# Variants of a minibinder against nascent polypeptide-associated complex protein

The starting design was a 76-residue minibinder that lay against its target with one strand and one helix. The target was the nascent polypeptide-associated complex protein from Nitrososphaerota, possibly a single domain of it. All structures were computer models, and effects on binding were predicted from them rather than measured.

Target: MMYPGNRNYRRMAGRMGMDMKEIPEVTEVVIRTADRELVITKPVVNEVESKENTTFVVVADGYEEREVEKPQFSEDDVDIVCLKTGVDRDRAVAALTECEGEVATAIVRLASG

Starting design: PPLPPVRPHPGPNAVRLFILMRNSPARYGAYLERLGERRYRFEFDGREIDFESDEPDLRDLAIMLAFLVLAELERQ

Co-folded model of the target and the binder:
């Protein structure tokens, strides 16, 4: 079988105190930053466990970039923030966006500033 | 921390590796390119190494190199 995670690699990892295994059936890997996402749609992913770390090795022929999606909250969430803090809708939306849709965190942030 | 510099999408003779550790995701990026029949270029941490290998599968070779890098990082 010409599979990633050949037994020779696994044997070598064991000699070095590392446990390496392929994670099967991964459909994508997403690396999200503050303003964009890197999306890998055909990854080969191996998990490597050692005494000091857990490491994921992702091999890809490329990736796509896209802007971070932010409808992680509803109009009801916006209404709650406005009601609890007295700010207008635009400010409530901005706070919810910064807090990734966490209503309580948005309320606390708006109340402190 | 900022992502490593983004290379253009690799062609069919190259793969990109992301080595994601608990405390530094994407800090260890690497790039493996086939230069010829048995010739390869591996870039890691700003350094390049050209080498020869009989391994025919570029992805399998990348995984093996990633393992060697991880072993070296843990020895430090």
């Amino acid at each position: 079988m010409m599979y990633p995670g050949n037994r020779n690699y696994r044997r070598m990892a064991g000699r070095m105190g590392m446990d390496m295994k392929e994670i099967p059936e991964v459909t994508e890997v997403v690396i999200r930053t503050a303003d964009r996402e890197l999306v890998i749609t055909k990854p080969v992913v191996n998990e490597v466990e050692s005494k000091e770390n857990t490491t994921f090795v992702v091999v890809a022929d490329g990736y796509e970039e896209r802007e971070v999606e932010k409808p992680q909250f509803s109009e009801d969430d916006v209404d709650i923030v406005c009601l609890k803090t007295g700010v207008d809708r635009d400010r409530a939306v901005a706070a919810l966006t910064e807090c990734e849709g966490e209503v309580a965190t948005a309320i606390v942030r708006l109340a402190s500033g | 921390p900022p992502l490593p510099p983004v290379r253009p999408h690799p062609g069919p003779n190259a793969v990109r590796l992301f080595i994601l550790m608990r405390n530094s995701p994407a800090r260890y990026g690497a790039y493996l390119e086939r230069l010829g029949e048995r010739r390869y270029r591996f870039e890691f941490d700003g350094r390049e190494i050209d080498f020869e290998s009989d391994e025919p599968d570029l992805r399998d070779l990348a995984i093996m190199l990633a393992f060697l890098v991880l072993a070296e990082l843990e020895r430090q």

The binder's first strand paired with the target's sheet, its R16, F18 and L20 making backbone hydrogen bonds to target A60, V58 and F56. On the binder's helix, F67 met a methionine-rich patch and R59 formed a salt bridge with target D61. Each variant was compared with its parent, the best design so far.

## 1. L17→F and E55→L

Binder L17, in the first strand, rested on target V59, while loop residue E55 grazed target Y9. The mutations seemed to leave predicted affinity intact and were not kept. F17 still met target V59, but binder V15 and A62 lost it, and L55 found no steady partner.

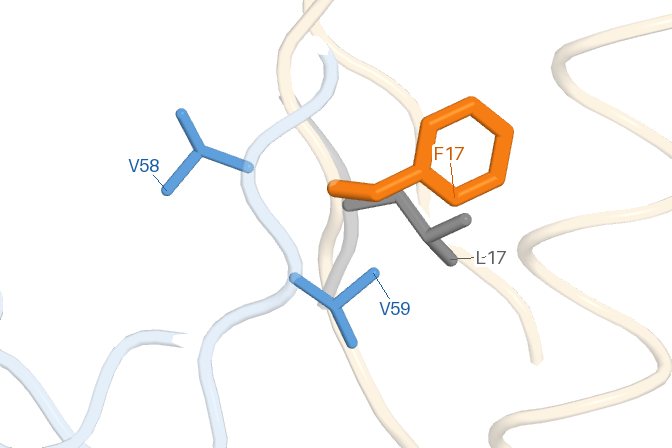
L17→F beside target V58 and V59, with the old side chain gray, the new one orange and target residues blue. In every panel, a dashed line is a polar contact in that particular model; some don't hold up in repeat predictions, and the text doesn't count them.

## 2. L3→F

L3, in the binder's N-terminal loop, lay against target L38. The L3→F form was predicted to perform on a par with the parent, which stayed. F3 had no lasting contact, suggesting that the original one contributed little.

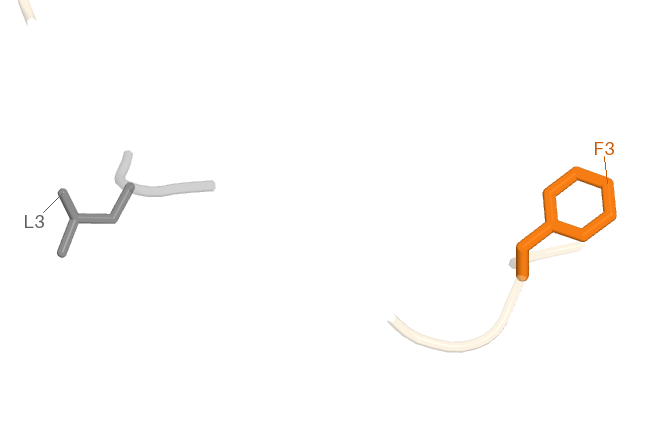
L3→F, with the old binder laid onto the new pose and no target residue close enough to draw.

## 3. L3→Y and L61→Y

Binder L3 touched target L38, and helix residue L61 brushed target Y9. With both tyrosines, computed binding came out weaker, and the pair was dropped. The complex could not be placed reliably, so contacts offered no explanation.

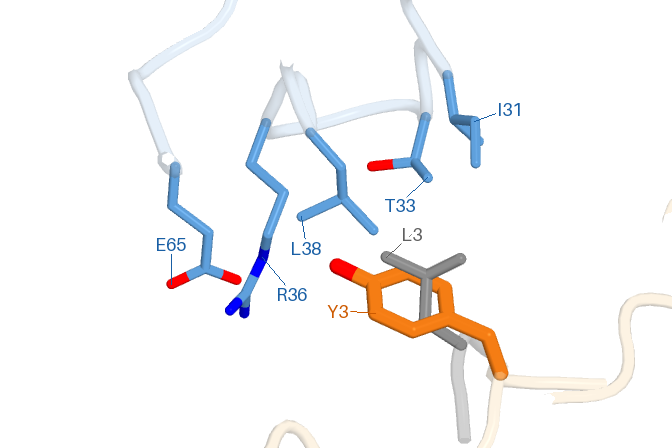
L3→Y with target I31, T33, R36, L38 and E65.

## 4. A14→N

Binder A14, early in the first strand, only just reached target D61. The mutation appeared to leave modelled affinity unchanged and was set aside. N14 remained just as peripheral.

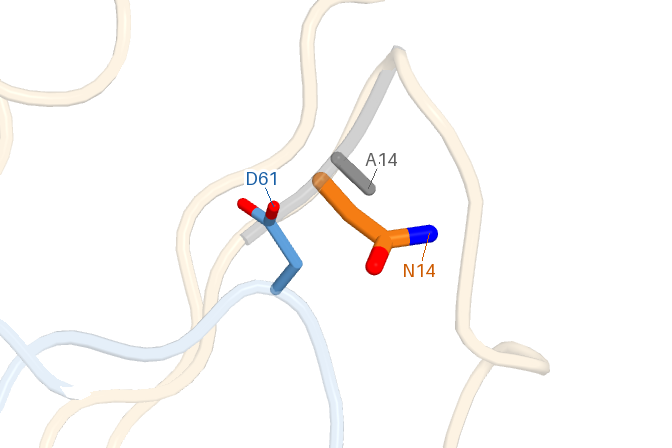
A14→N beside target D61.

## 5. H9→L and R22→S

In the binder's loops, H9 leaned on target Y63 and hydrogen-bonded to its backbone, while R22 touched target T54. This form was predicted to match the parent and was not kept. L9 met target D61 and Y63 without the hydrogen bond, and S22 bonded to the backbone of target T54. Loss and gain may have cancelled.

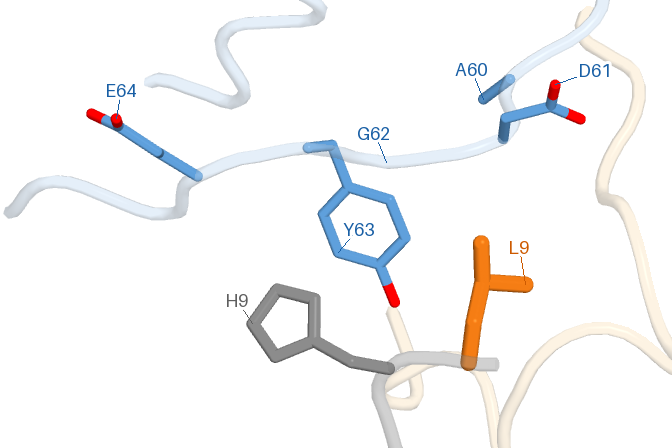
H9→L with target A60 through E64.

## 6. F67→L and L70→I

On the binder's helix, F67 contacted target M12, A13, M16, M18 and M20, and L70 contacted target V48 and T55. With these mutations, predicted binding came out far stronger, and the variant became the parent.

L67 gave up target M18 but added Y9 and V48, while I70 picked up M18 alongside the earlier partners at that position. Binder I63, L68 and E74 gained contacts with target M20, M12 and E52, respectively. Replacing a rigid ring with a smaller aliphatic group may have let the helix settle into the hydrophobic patch, though neither mutation was tested alone.

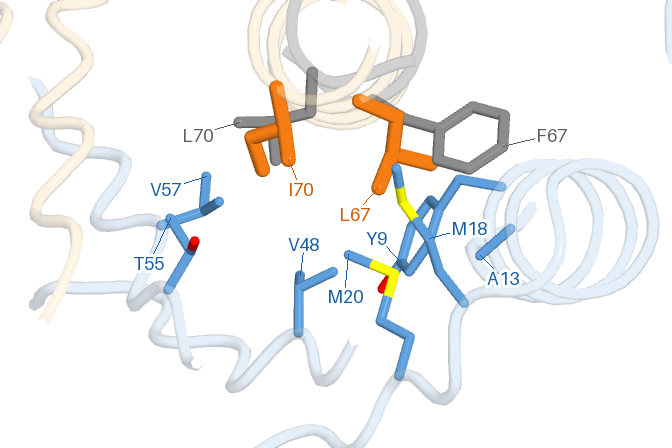
F67→L and L70→I among target Y9, A13, M18, M20, V48, T55 and V57.

## 7. P56→S

Binder loop residue P56 sat against target M2. Serine seemed to preserve predicted affinity and was not carried forward. S56 had no stable partner, so that contact was probably dispensable.

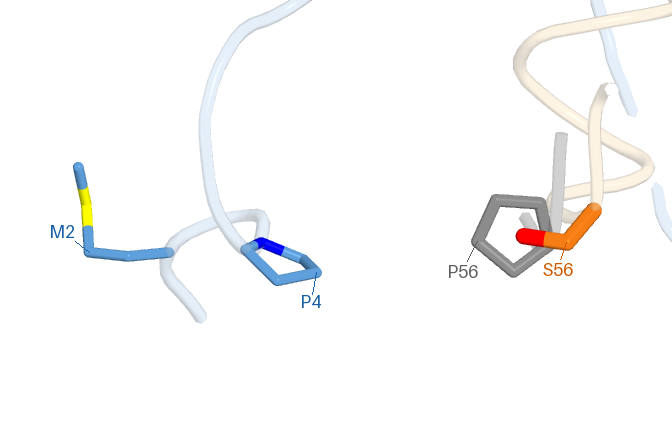
P56→S near target M2 and P4.

## 8. L17→F and L67→E

Binder L17 now skimmed target V58 and V59, while L67 nestled among target Y9, M12, A13, M16, M20 and V48. The double mutant performed worse in the prediction and was dropped. F17 reached target V59, E67 retained only target M20, and the pose shifted. Since F17 had been tolerated in variant 1, a charge in the hydrophobic patch was the likelier cause.

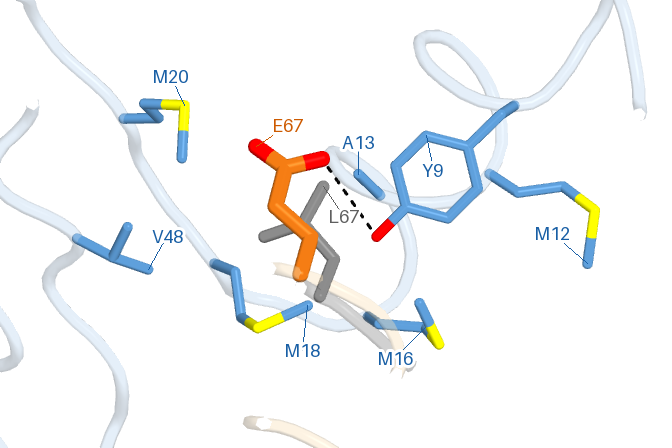
L67→E among target Y9, M12, A13, M16, M18, M20 and V48.

## 9. V15→A and M64→I

Binder strand residue V15 touched target V59, and helix residue M64 touched target N8, Y9 and M12. With both changed, modelled binding came out weaker, so the parent stayed. A15 scarcely reached the target, I64 kept only target M12, and binder L67 lost that same methionine. Shorter side chains probably thinned the packing at either or both sites.

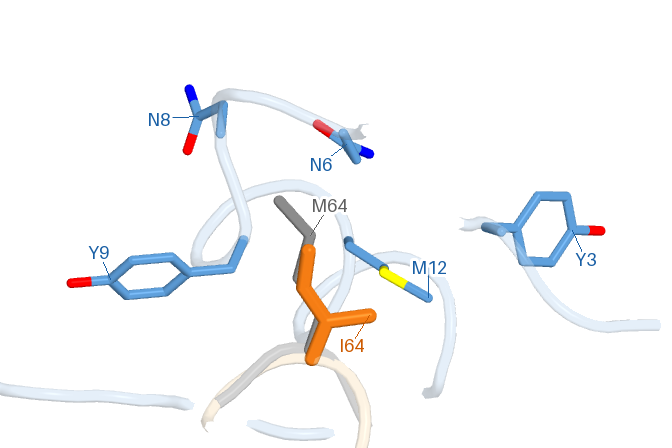
M64→I with target Y3, N6, N8, Y9 and M12.

## 10. L17→I

Binder L17 made only glancing contact with target V58 and V59. L17→I seemed to enhance predicted affinity and was carried forward. I17 settled against target V59. Its β-branched side chain favors strand geometry and may also have steadied the pairing, since phenylalanine had reached the same residue without evident benefit.

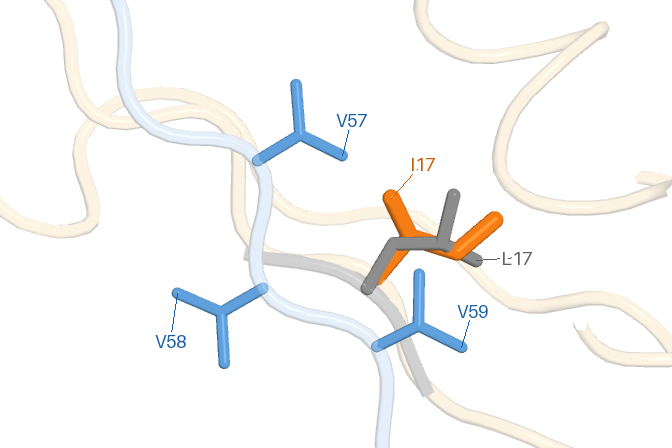
L17→I beside target V57, V58 and V59.

## 11. A14→K and I19→K

In the binder's first strand, A14 brushed target D61, and I19 brushed target T55 and F56. The double-lysine form was predicted to perform far worse than the parent and was discarded. K14 had no steady partner, K19 lay on target T55, and binder L67 and E74 lost target M12 and E52. Other contacts formed, however, so the size of the drop was not clearly explained.

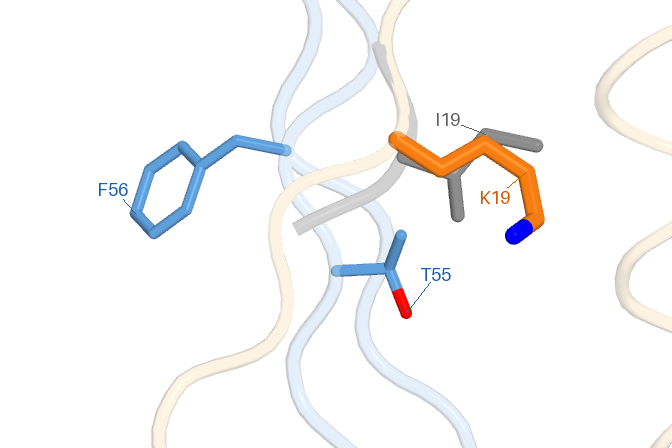
I19→K beside target T55 and F56.

## 12. E74→W

Binder E74, late in the helix, hydrogen-bonded to target S50 but sat near the like-charged target E52. With tryptophan, computed binding came out about equal, and the parent stayed. W74 contacted target M18, S50 and N53. New packing and relief of repulsion may have balanced the lost hydrogen bond.

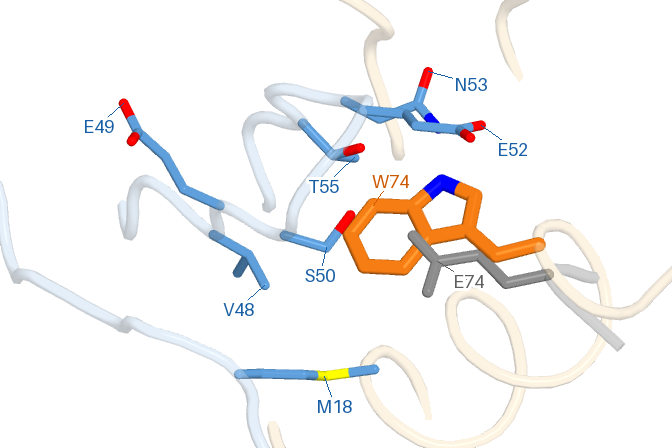
E74→W with nearby target residues including M18, S50, E52 and N53.

## 13. V15→H and I19→S

Binder V15 rested on target V59 and A60, while I19 lightly touched target T55 and F56. The mutations appeared to diminish predicted affinity sharply and were dropped. H15 kept the valine's partners and hydrogen-bonded to target D61, and S19 stayed marginal. Binder F18 and M21 lost packing against target V58 and T55. Removing two β-branched hydrophobic residues may have loosened the strand.

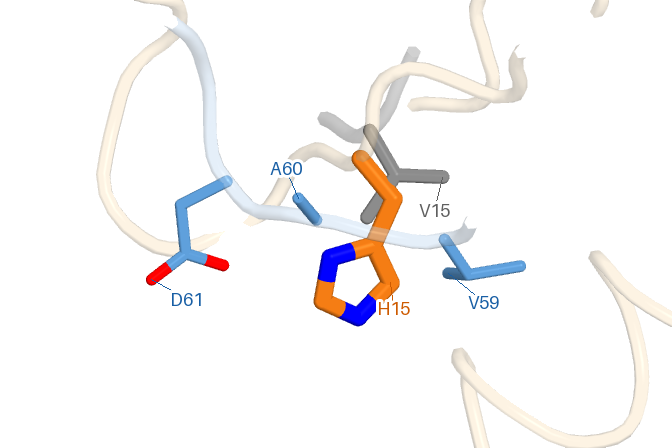
V15→H beside target V59, A60 and D61.

## 14. V6→Y and I17→W

Binder loop residue V6 grazed target Y63 and E65, and I17 sat on target V59. This form performed far worse in the prediction and was not kept. Y6 found no steady contact, W17 hardly met the target, and binder V15, F18 and M21 all lost packing. Tryptophan may have been too bulky for the paired strand, though its effect was not isolated.

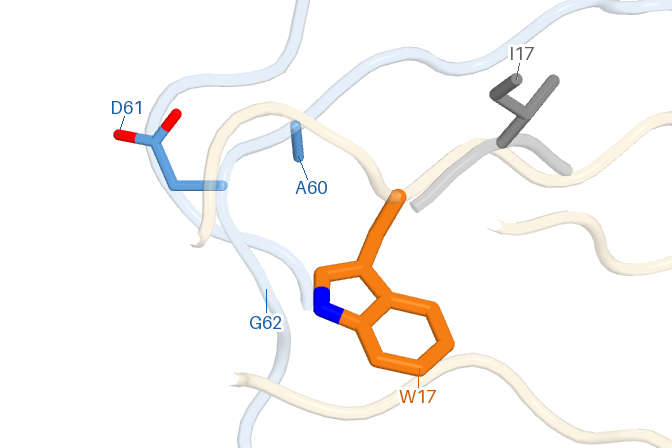
I17→W with target A60, D61 and G62, the old binder laid onto the new pose.

## 15. L3→I and R16→N

Binder L3 now touched target R36. Binder R16 lay along target G62 and Y63, with a backbone bond to target A60. With both mutations, predicted binding came out stronger, and this became the parent.

I3 contacted target I31 and L38, and neighboring P2 gained target R36, L38 and E65. N16 kept the strand bond and added one to the backbone of target D61. A better-seated loop, the added hydrogen bond, or both could account for the gain.

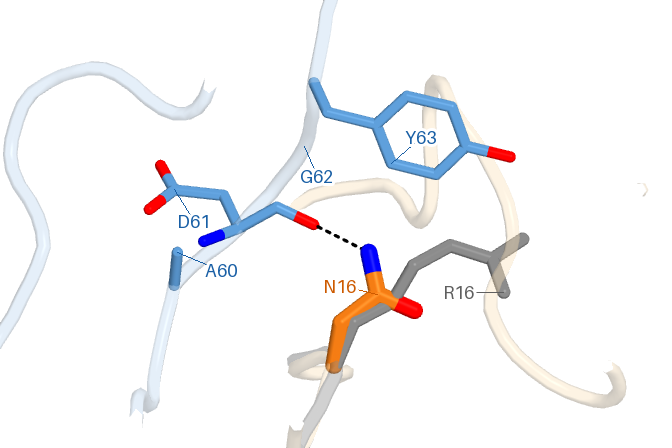
R16→N beside target A60, D61, G62 and Y63.

## 16. F18→I and R59→H

Binder F18 lay among target I31, I40, V58 and Y63. Binder R59 touched target V59 and made a salt bridge to target D61. The pair seemed to diminish modelled affinity greatly and was dropped.

I18 kept only its backbone bond to target V58, H59 replaced the salt bridge with a hydrogen bond, and binder P2 lost its contacts. Isoleucine probably could not fill the ring's space, and a mostly neutral histidine would attract aspartate less. The two effects were not separated.

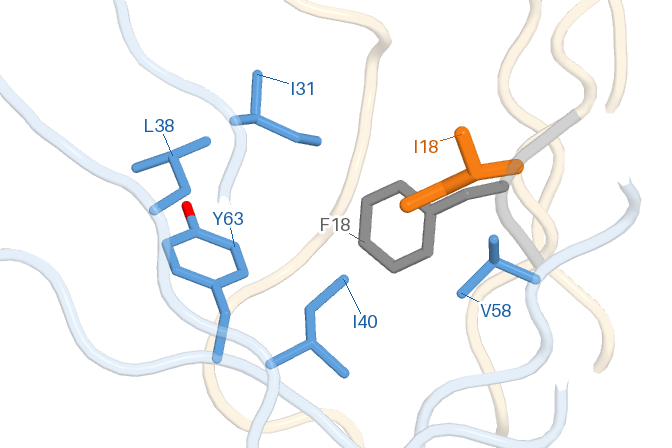
F18→I among target I31, L38, I40, V58 and Y63.

## 17. A71→I

Binder helix residue A71 was at the edge of contact with target M16 and M18. The A71→I form was predicted to perform level with the parent, which stayed. I71 engaged both methionines, but binder I63, M64 and L67 lost target M20, M12 and V48, respectively. The added bulk apparently just redistributed the packing.

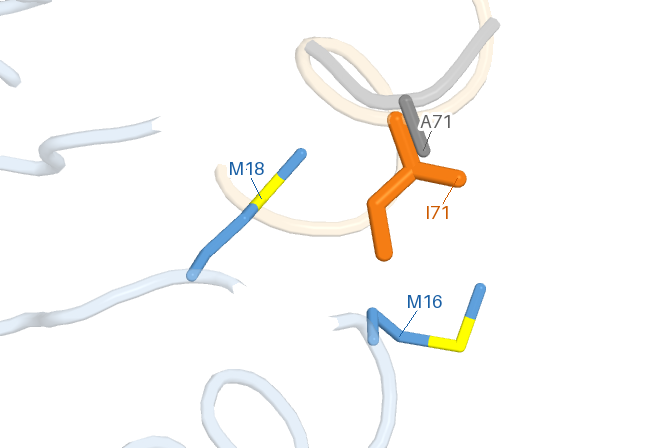
A71→I beside target M16 and M18.

## The final design

The best design was variant 15, carrying L3→I, R16→N, L17→I, F67→L and L70→I. Its interface was modelled with confidence, and it was predicted to bind far better than the start.

Final design: PPIPPVRPHPGPNAVNIFILMRNSPARYGAYLERLGERRYRFEFDGREIDFESDEPDLRDLAIMLALLVIAELERQ

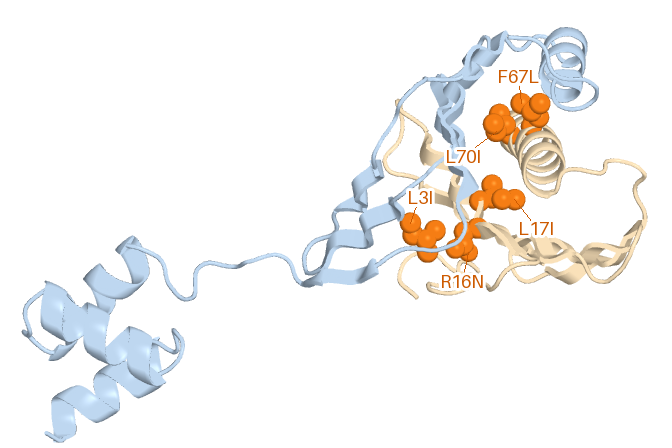
The final complex, with the target pale blue, the binder pale orange and side chains that differ from the start as orange spheres.

## What this target wants from a binder

The predictions favored a strand paired with target F56, V58 and A60 through binder positions 20, 18 and 16. Its preferred form had an aromatic F18 reaching target I31, I40 and Y63, and β-branched hydrophobic residues at 15, 17 and 19, although only I17 was tested alone. Binder N16, bonding to the target backbone, and I3, beside target I31 and L38, were favored as a pair.

On the binder's helix, the predictions favored aliphatic L67 and I70 against the methionine-rich patch, a long M64 by target Y9 and M12, and a positive R59 opposite target D61. Single changes at binder positions 14, 56, 71 and 74 made little difference.

Predicted binding fell in variants with a charge at binder position 67, a polar residue at 19, tryptophan at 17, tyrosines at 3 and 61, shorter side chains at 15 and 64, or loss of F18 and R59. All were double mutants, so these are likely things to avoid rather than isolated causes.